# Antibody substitutions against a TrmB-family transcription factor

The target was a putative TrmB-family transcription factor from Gammaproteobacteria.

Target sequence: MLKRVMQLGRADIGEIAQGLPQERSVVSRHLQMLLEAGIVRGTKVSRQMFYEVDGPAVVARLEAILEHMKSLAPFCCPGTS

Starting Fv, with heavy (HC) and light (LC) chains each numbered sequentially: VH: QVQLQQSGAELVKPGASVKLSCKASGYNFAINYMQWVKQRPGQGLEWIGEIFPVLGTTNYNQKFKGKATLTVDTSSSTAYMQLSSLTSEDSAVYYCANLDYENDYWGQGTTLTVSS VL: DVVMTQTPLSLPVSLGDQASISCRSSQSLLSSNGNNYLHWYLQKPGQSPKLLIYKASNRFSGVPDRFSGSGSGTDFTLKISRVEAEDLGVYFCSQDKTLPPTFGGGTKLEIK

In silico complex, binder last:
């Protein structure tokens, strides 16, 4: 599902579901999970909802994780740094 | 199969508060805006506001800020609207609605009467 | 707020007549994406409103083709080619290009 949203860029739920084998209800539940996690954001235009990957939010989260792992590397991680 | 079931009619005194409910079934409540609309007898429709249940984010008509508070309980698929400091101007039928993307689902309406 | 002005306020007709309802907005409802965010509803007595036309000219699912919408920018028209008894009630236009969404005052379609 996330791959499909990335391929479309910005799309409504119908466009997302059209390219997936899953039932519409399964697609809808996965969108809910991605919205809750902040990986996807929704934009409303009139009565229509569009979804896209929140690239900056995802990058910011990955950068925070990487920075945390770097701070732990001297103390917890075996092997070479 | 989609249903928006609203709470029953309310008769209240001026100055009180009331909390109206709207229970949704038949669709994914969490990712669909729930909207609230006011209709006074012989008058048109007024949009009160909307809530995006998954995030709890709201948009209010400025006219209803301080009057209406929208909340949800996602686990029970129920939306709520609290109306405070009631006056006779608040007497109306109130609708909840799911109007997102070619959807046209309306609750049956809840009649609120504010009378001394 | 965008003001929505409907005319006429009351429209008496005979069954089988053509009916025409006008809606004018105080601001353009035409978006840069080419859509007009103007919608038409019918409220029958004792019922909640029902969508007829969305984005000026698109019939909602299950709406008979005797209903048509037209117009752009600030001037819009709903036409009913042959009025049937089930078409009686109050018609509202609405806009949701600009928050808050706003409604026209309504047009009551009634028997002469």
């Amino acid at each position: 599902m996330l791959k499909r949203v990335m391929q479309l860029g910005r799309a409504d739920i119908g466009e997302i579901a059209q390219g997936l084998p899953q039932e519409r209800s399964v697609v809808s539940r996965h969108l809910q999970m991605l919205l809750e996690a902040g990986i996807v954001r929704g934009t409303k235009v009139s009565r229509q909802m569009f979804y896209e990957v929140d690239g900056p939010a995802v990058v910011a989260r990955l950068e925070a994780i990487l920075e945390h792992m770097k701070s732990l590397a001297p103390f917890c991680c075996p092997g070479t740094s | 199969q989609v249903q928006l079931q609203q709470s029953g009619a309310e008769l209240v005194k001026p100055g009180a508060s009331v909390k109206l409910s709207c229970k949704a079934s038949g669709y994914n409540f969490a990712i669909n805006y729930m909207q609230w609309v006011k209709q006074r007898p012989g008058q048109g429709l007024e949009w009160i506001g909307e809530i995006f249940p998954v995030l709890g984010t709201t948009n209010y008509n400025q006219k209803f800020k301080g009057k209406a508070t929208l909340t949800v309980d996602t686990s029970s698929s129920t939306a709520y609207m609290q109306l405070s400091s009631l006056t006779s101007e608040d007497s109306a039928v109130y609708y909840c609605a799911n109007l997102d993307y070619e959807n046209d689902y309306w609750g049956q309406g809840t009649t609120l009467t504010v009378s001394s | 707020d965008v003001v929505m002005t409907q005319t006429p306020l009351s429209l008496p007709v005979s069954l089988g007549d053509q009916a025409s309802i006008s809606c004018r907005s105080s601001q353009s409802l035409l978006s840069s994406n080419g859509n007009n965010y103007l919608h038409w509803y019918l409220q029958k007595p004792g019922q909640s409103p029902k969508l007829l036309i969305y984005k000026a000219s698109n019939r909602f699912s299950g709406v008979p083709d005797r209903f048509s919408g037209s117009g752009s920018g600030t001037d819009f028209t709903l036409k009913i080619s042959r009025v049937e008894a089930e078409d009686l009630g109050v018609y509202f236009c609405s806009q949701d290009k600009t928050l808050p969404p706003t409604f026209g005052g309504g047009t009551k379609l009634e028997i002469k």

All structures and binding outcomes here are computed predictions, not measurements.

## HC Y33S

In the starting design, the first incumbent, HC Y33 of CDR-H1 packed against target K44 and M49. Serine brought a predicted loss, and the mutant could not be placed confidently on the target. So short a side chain probably could not cover these two long strand residues.

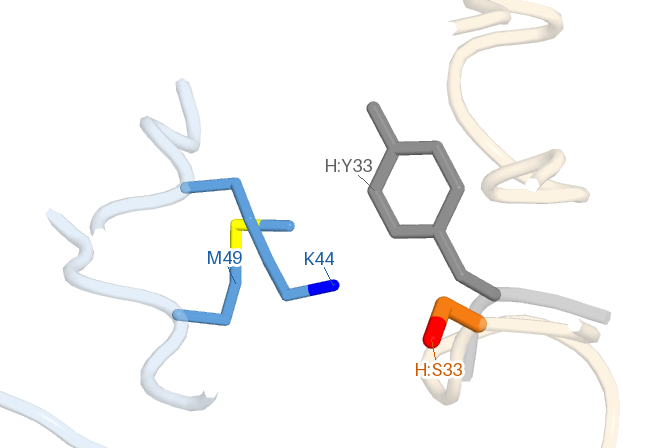
HC Y33S beside target K44 and M49, with the old side chain gray, the new one orange and target residues blue. Dashes in these pictures mark polar contacts in a single prediction; the text goes by what most predictions agree on, which may be fewer bonds.

## HC F52N

HC F52, in CDR-H2, rested against target M49. The asparagine mutant underperformed in silico and had no reliable pose. A small polar amide was likely a poor partner for methionine's nonpolar side chain.

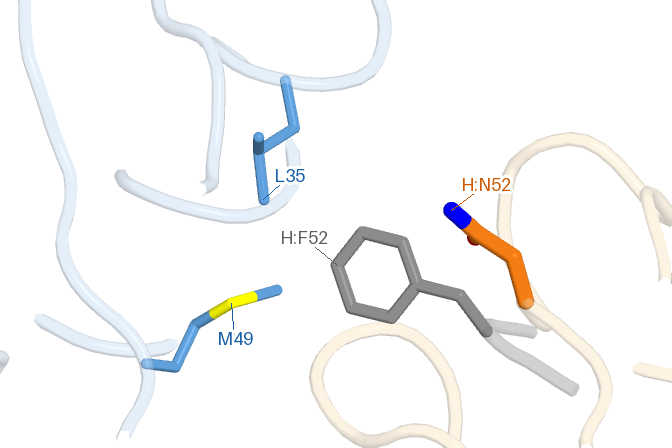
HC F52N, overlaid on the incumbent's pose, with target L35 and M49.

## HC Y101L

The ring of HC Y101, in CDR-H3, lay against target Q48. Leucine gave a predicted loss and an uncertain pose. Although hydrophobic, its branched side chain may have been a poor replacement for a flat ring.

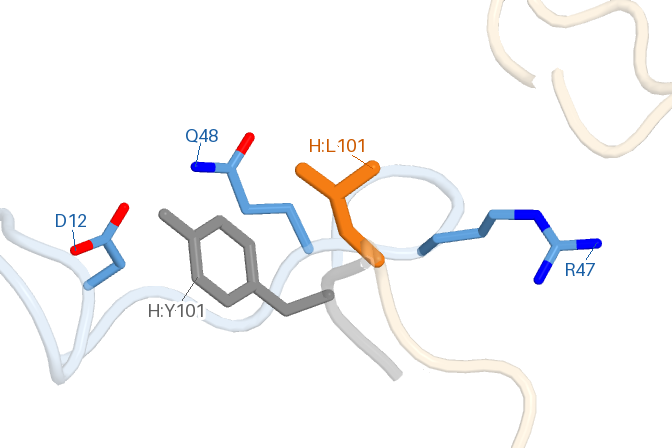
HC Y101L with target D12, R47 and Q48.

## HC L55G

HC L55, in CDR-H2, only grazed target L35. Glycine underperformed in silico, with no dependable pose. That faint contact hardly explained the loss, though glycine may also have loosened the loop.

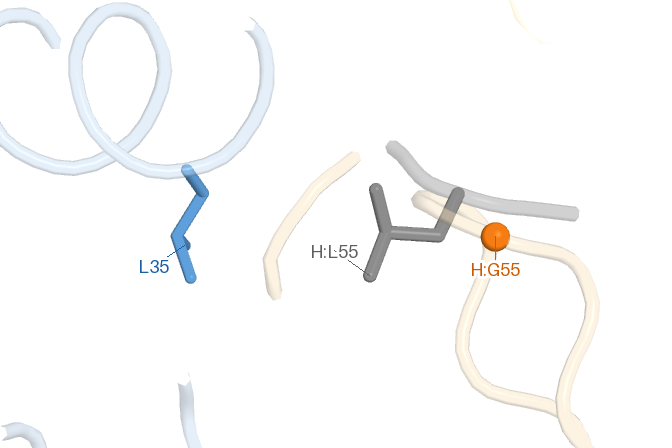
HC L55G next to target L35.

## HC I31P/LC H39Y

HC I31 packed against S28, Q32 and L35 along a target helix, while LC H39, in CDR-L1, lay against target R47. The pair produced a predicted loss and left the pose unresolved. Proline could have distorted CDR-H1, or tyrosine could have crowded the arginine, but neither was tested alone.

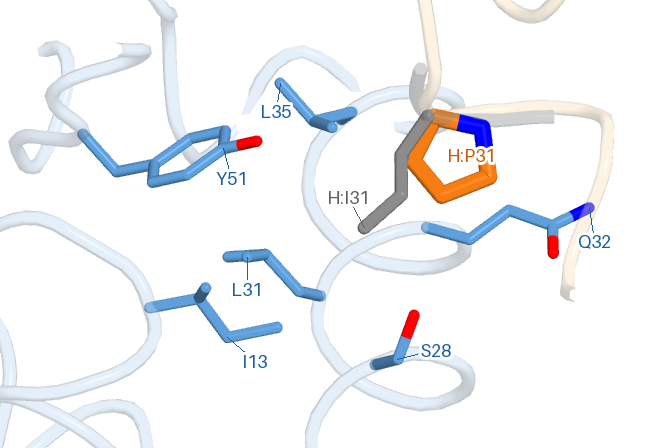
HC I31P with target I13, S28, L31, Q32, L35 and Y51.

## HC F52W/LC K55S

HC F52 contacted target M49, and LC K55, in CDR-L2, brushed target Q48. This mutant outperformed the incumbent in silico and replaced it. HC W52 kept the M49 contact and also reached target L35 and G42, whereas LC S55 made no consistent contact. The larger indole plausibly bridged the target's helix and strands, although the serine may have contributed too.

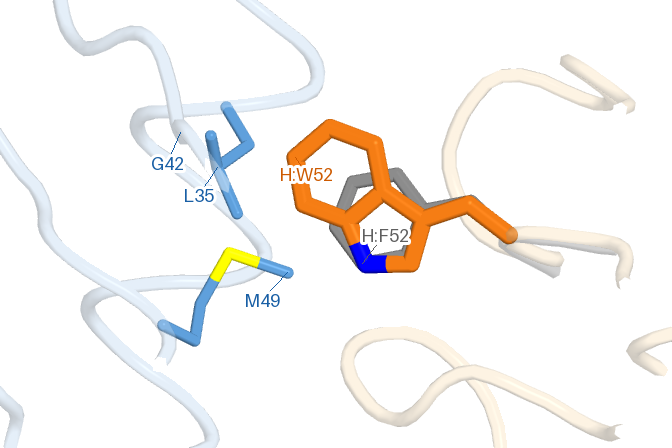
HC F52W with target L35, G42 and M49.

## HC L55S/LC D96Q

HC L55 sat at the edge of target L35, while LC D96, in CDR-L3, packed against target S46 and hydrogen-bonded to it. A large predicted loss followed, and no convincing pose emerged. Glutamine's extra length and lack of charge may have spoiled the fit to S46, but shortening HC L55 could also have hurt, as glycine had.

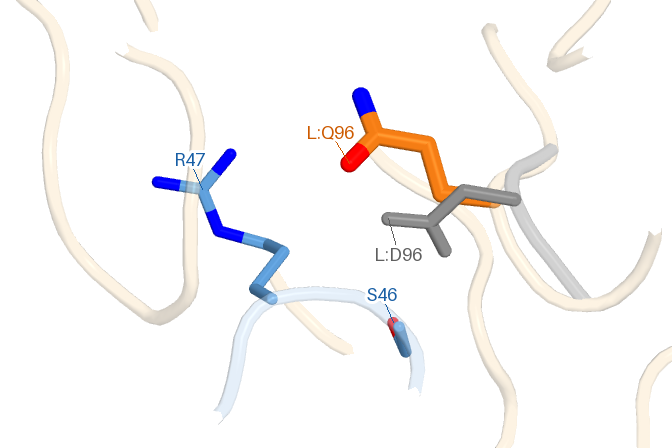
LC D96Q, overlaid on the incumbent's pose, with target S46 and R47.

## HC Y33Q/LC Y37L

HC Y33 covered target K44 and M49, and LC Y37, in CDR-L1, lay against target V45 and S46. The mutant underperformed badly in silico and could not be positioned reliably. Losing both rings probably removed broad packing surfaces, though their separate shares were unknown.

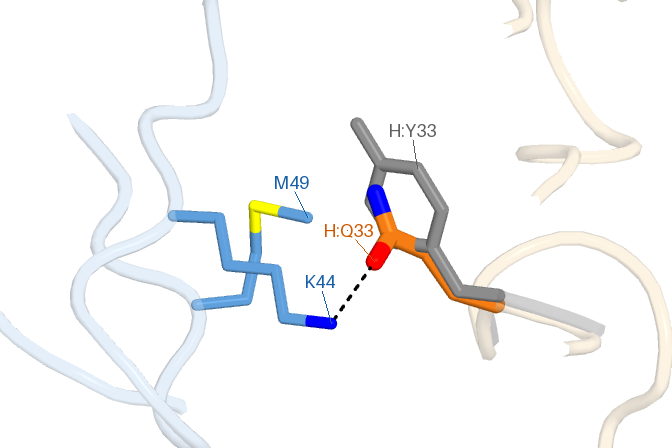
HC Y33Q beside target K44 and M49.

## HC D100K/Y101G

HC D100 lightly touched target K44 and R47. Its neighbor HC Y101 packed against target Q48 and formed a backbone-to-backbone hydrogen bond with R47. The result was a large predicted loss, with the pose in doubt. Lysine near two positive residues may have been repelled, and glycine may have left CDR-H3 too flexible.

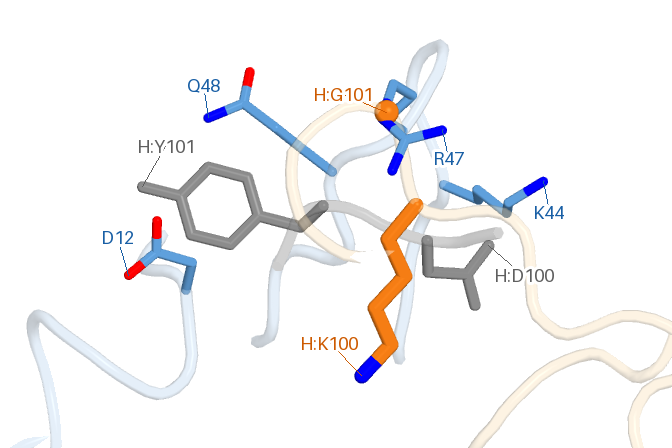
HC D100K/Y101G, overlaid on the incumbent's pose, with target D12, K44, R47 and Q48.

## HC L55K/D100T

HC L55 had only marginal contact with target L35, as did HC D100 with target K44 and R47. A predicted gain made this mutant the incumbent. HC K55 hydrogen-bonded to the backbone of target L35, and the backbone of HC T100 bonded to R47, while the HC L99 backbone lost its bond to that arginine. Because the R47 bond essentially moved along the loop, lysine's long reach was a tempting explanation, but the substitutions were never separated.

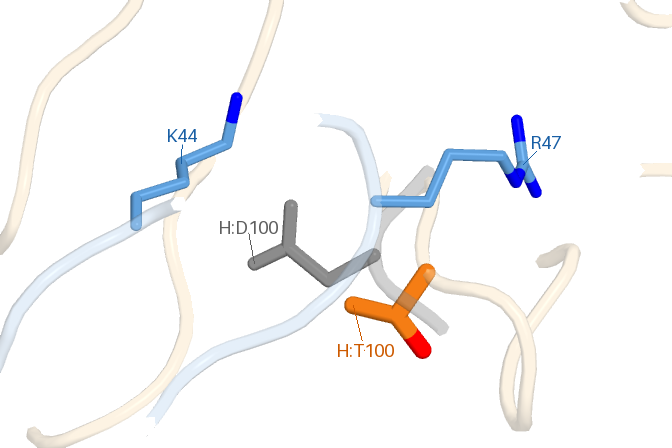
HC D100T with target K44 and R47.

## HC L99Y/D104Y

Within CDR-H3, HC L99 skimmed target R47, and HC D104 formed a salt bridge with it. The double tyrosine mutant showed a large predicted loss and lacked a trustworthy pose. Removing the arginine's charge partner was a likely cause, though two added rings might also have crowded the site.

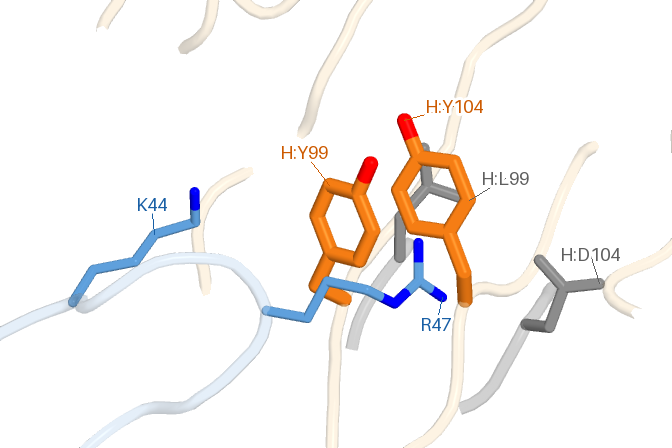
HC L99Y/D104Y, overlaid on the incumbent's pose, with target K44 and R47.

## HC Y33F/T100S

HC Y33 packed against target K44 and M49, and HC T100 bonded to target R47 through its backbone. The mutant performed about the same in silico, so the incumbent stayed. HC F33 and S100 preserved those contacts, suggesting that tyrosine's hydroxyl and threonine's methyl were both dispensable.

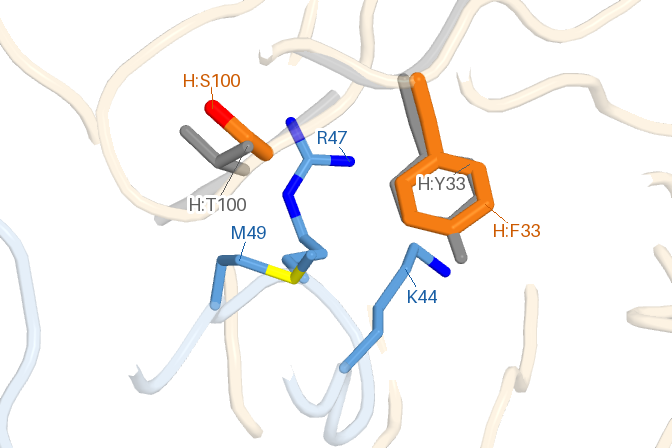
HC Y33F/T100S with target K44, R47 and M49.

## HC A30Q/Y33A

In CDR-H1, HC A30 sat against target Q32, and HC Y33 against target K44 and M49. The predicted loss was large, and the pose could not be established. Glutamine may have been too bulky beside the helix, but the result also fitted a pattern: every mutant without a ring at HC 33 had underperformed.

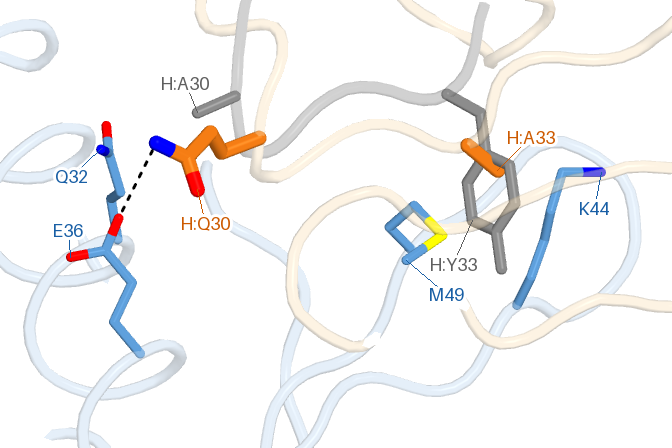
HC A30Q/Y33A with target Q32, E36, K44 and M49.

## HC L99W

HC L99 made only glancing contact with target R47. Tryptophan outperformed it in silico, and this mutant became the incumbent. HC W99 packed against the arginine, possibly through a cation–π interaction between the indole and the positive guanidinium group. A large ring evidently fitted here, which pointed suspicion toward HC D104Y in the earlier double tyrosine mutant.

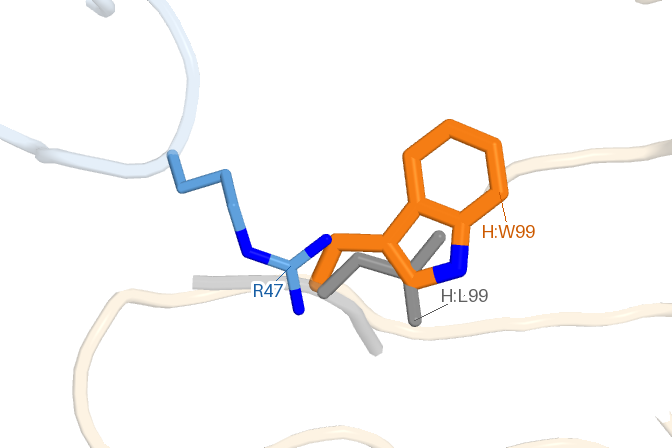
HC L99W beside target R47.

## HC E50R/D104Q

HC E50, in CDR-H2, formed a salt bridge with target K44, and HC D104 formed one with target R47. This mutant fell far short of the incumbent in silico, with no credible pose. Reversing one charge and neutralizing the other probably undermined the electrostatic match to this basic patch, though neither effect was isolated.

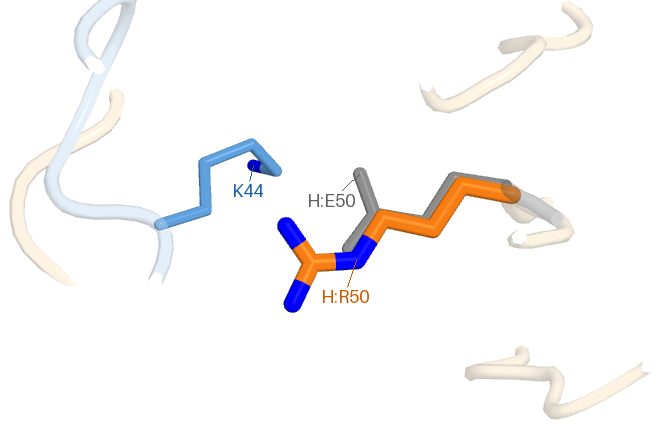
HC E50R, overlaid on the incumbent's pose, with target K44.

## HC Y101F

HC Y101 now packed against target R47 and Q48, besides sharing a backbone hydrogen bond with R47. Phenylalanine left the prediction essentially unchanged and was not adopted. HC F101 kept the bond but not the packing. Since leucine had underperformed earlier, the ring may have mattered more for shaping the loop than for those side-chain contacts.

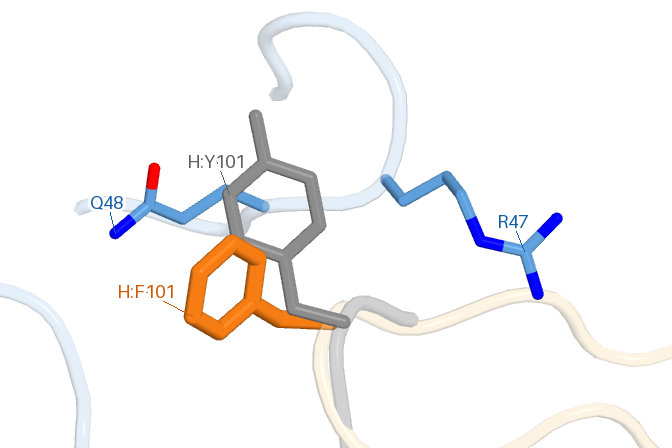
HC Y101F with target R47 and Q48.

## LC N33D

LC N33, in CDR-L1, had no persistent contact with the target. Aspartate was neutral in silico, and the incumbent remained. LC D33 made no lasting contact either, and HC Y101 lost its packing against target R47 without evident cost. The added charge was probably too distant to find a partner.

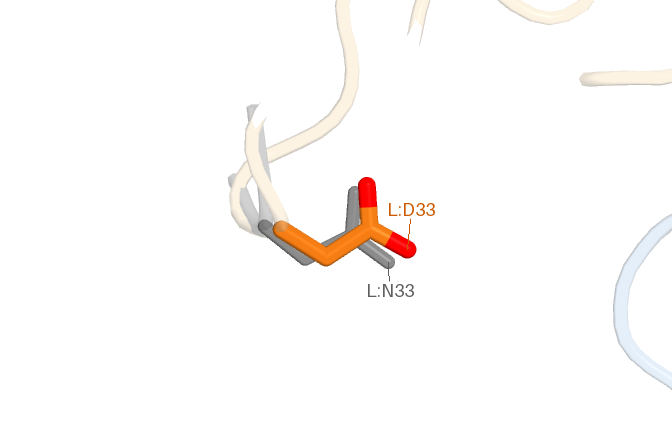
LC N33D, with no target residue near enough to be drawn.

## The final design

The best design carried HC F52W/L55K/L99W/D100T and LC K55S. It far outperformed the starting design in silico, although its modeled interface was only moderately confident.

Final sequence: VH: QVQLQQSGAELVKPGASVKLSCKASGYNFAINYMQWVKQRPGQGLEWIGEIWPVKGTTNYNQKFKGKATLTVDTSSSTAYMQLSSLTSEDSAVYYCANWTYENDYWGQGTTLTVSS VL: DVVMTQTPLSLPVSLGDQASISCRSSQSLLSSNGNNYLHWYLQKPGQSPKLLIYSASNRFSGVPDRFSGSGSGTDFTLKISRVEAEDLGVYFCSQDKTLPPTFGGGTKLEIK

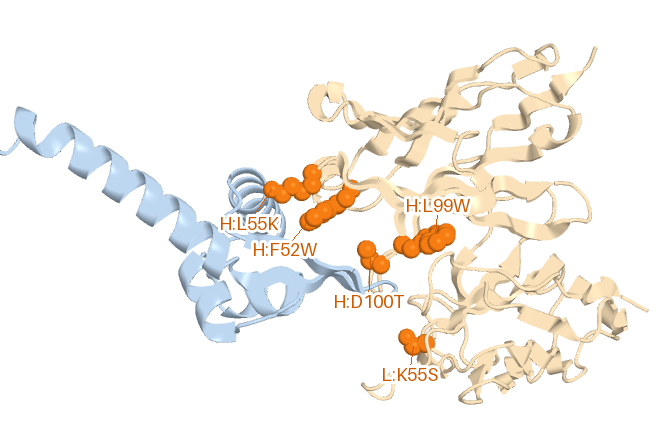
The final complex, with the target pale blue, the binder pale orange and side chains that differ from the start as orange spheres.

## What this target wants from a binder

The predictions favored surrounding the target's loop residue R47 with complementary chemistry: tryptophan at HC 99, aspartate at HC 104 and backbone hydrogen bonds from HC 100, 101 and 103. LC H39, Y41 and L51 completed that site, while LC Y37 and D96 held neighboring target S46. At HC 101, tyrosine and phenylalanine served about equally, as threonine and serine appeared to at HC 100.

Over target K44 and M49, the predictions favored an aromatic ring at HC 33, with HC E50 retained as the lysine's charge partner. Tryptophan at HC 52 and lysine at HC 55 reached target L35, each as part of a paired predicted gain. HC N28, A30, I31 and V54 lined the target helix from S28 to E36, and HC E102 paired with target R24, although these positions were tested little or not at all.

The predictions disfavored nonaromatic replacements at HC 33, 52 and 101, and very small residues at HC 55. Mutants lacking the acidic residues at HC 50, HC 104 or LC 96 also showed large predicted losses, though always alongside another substitution.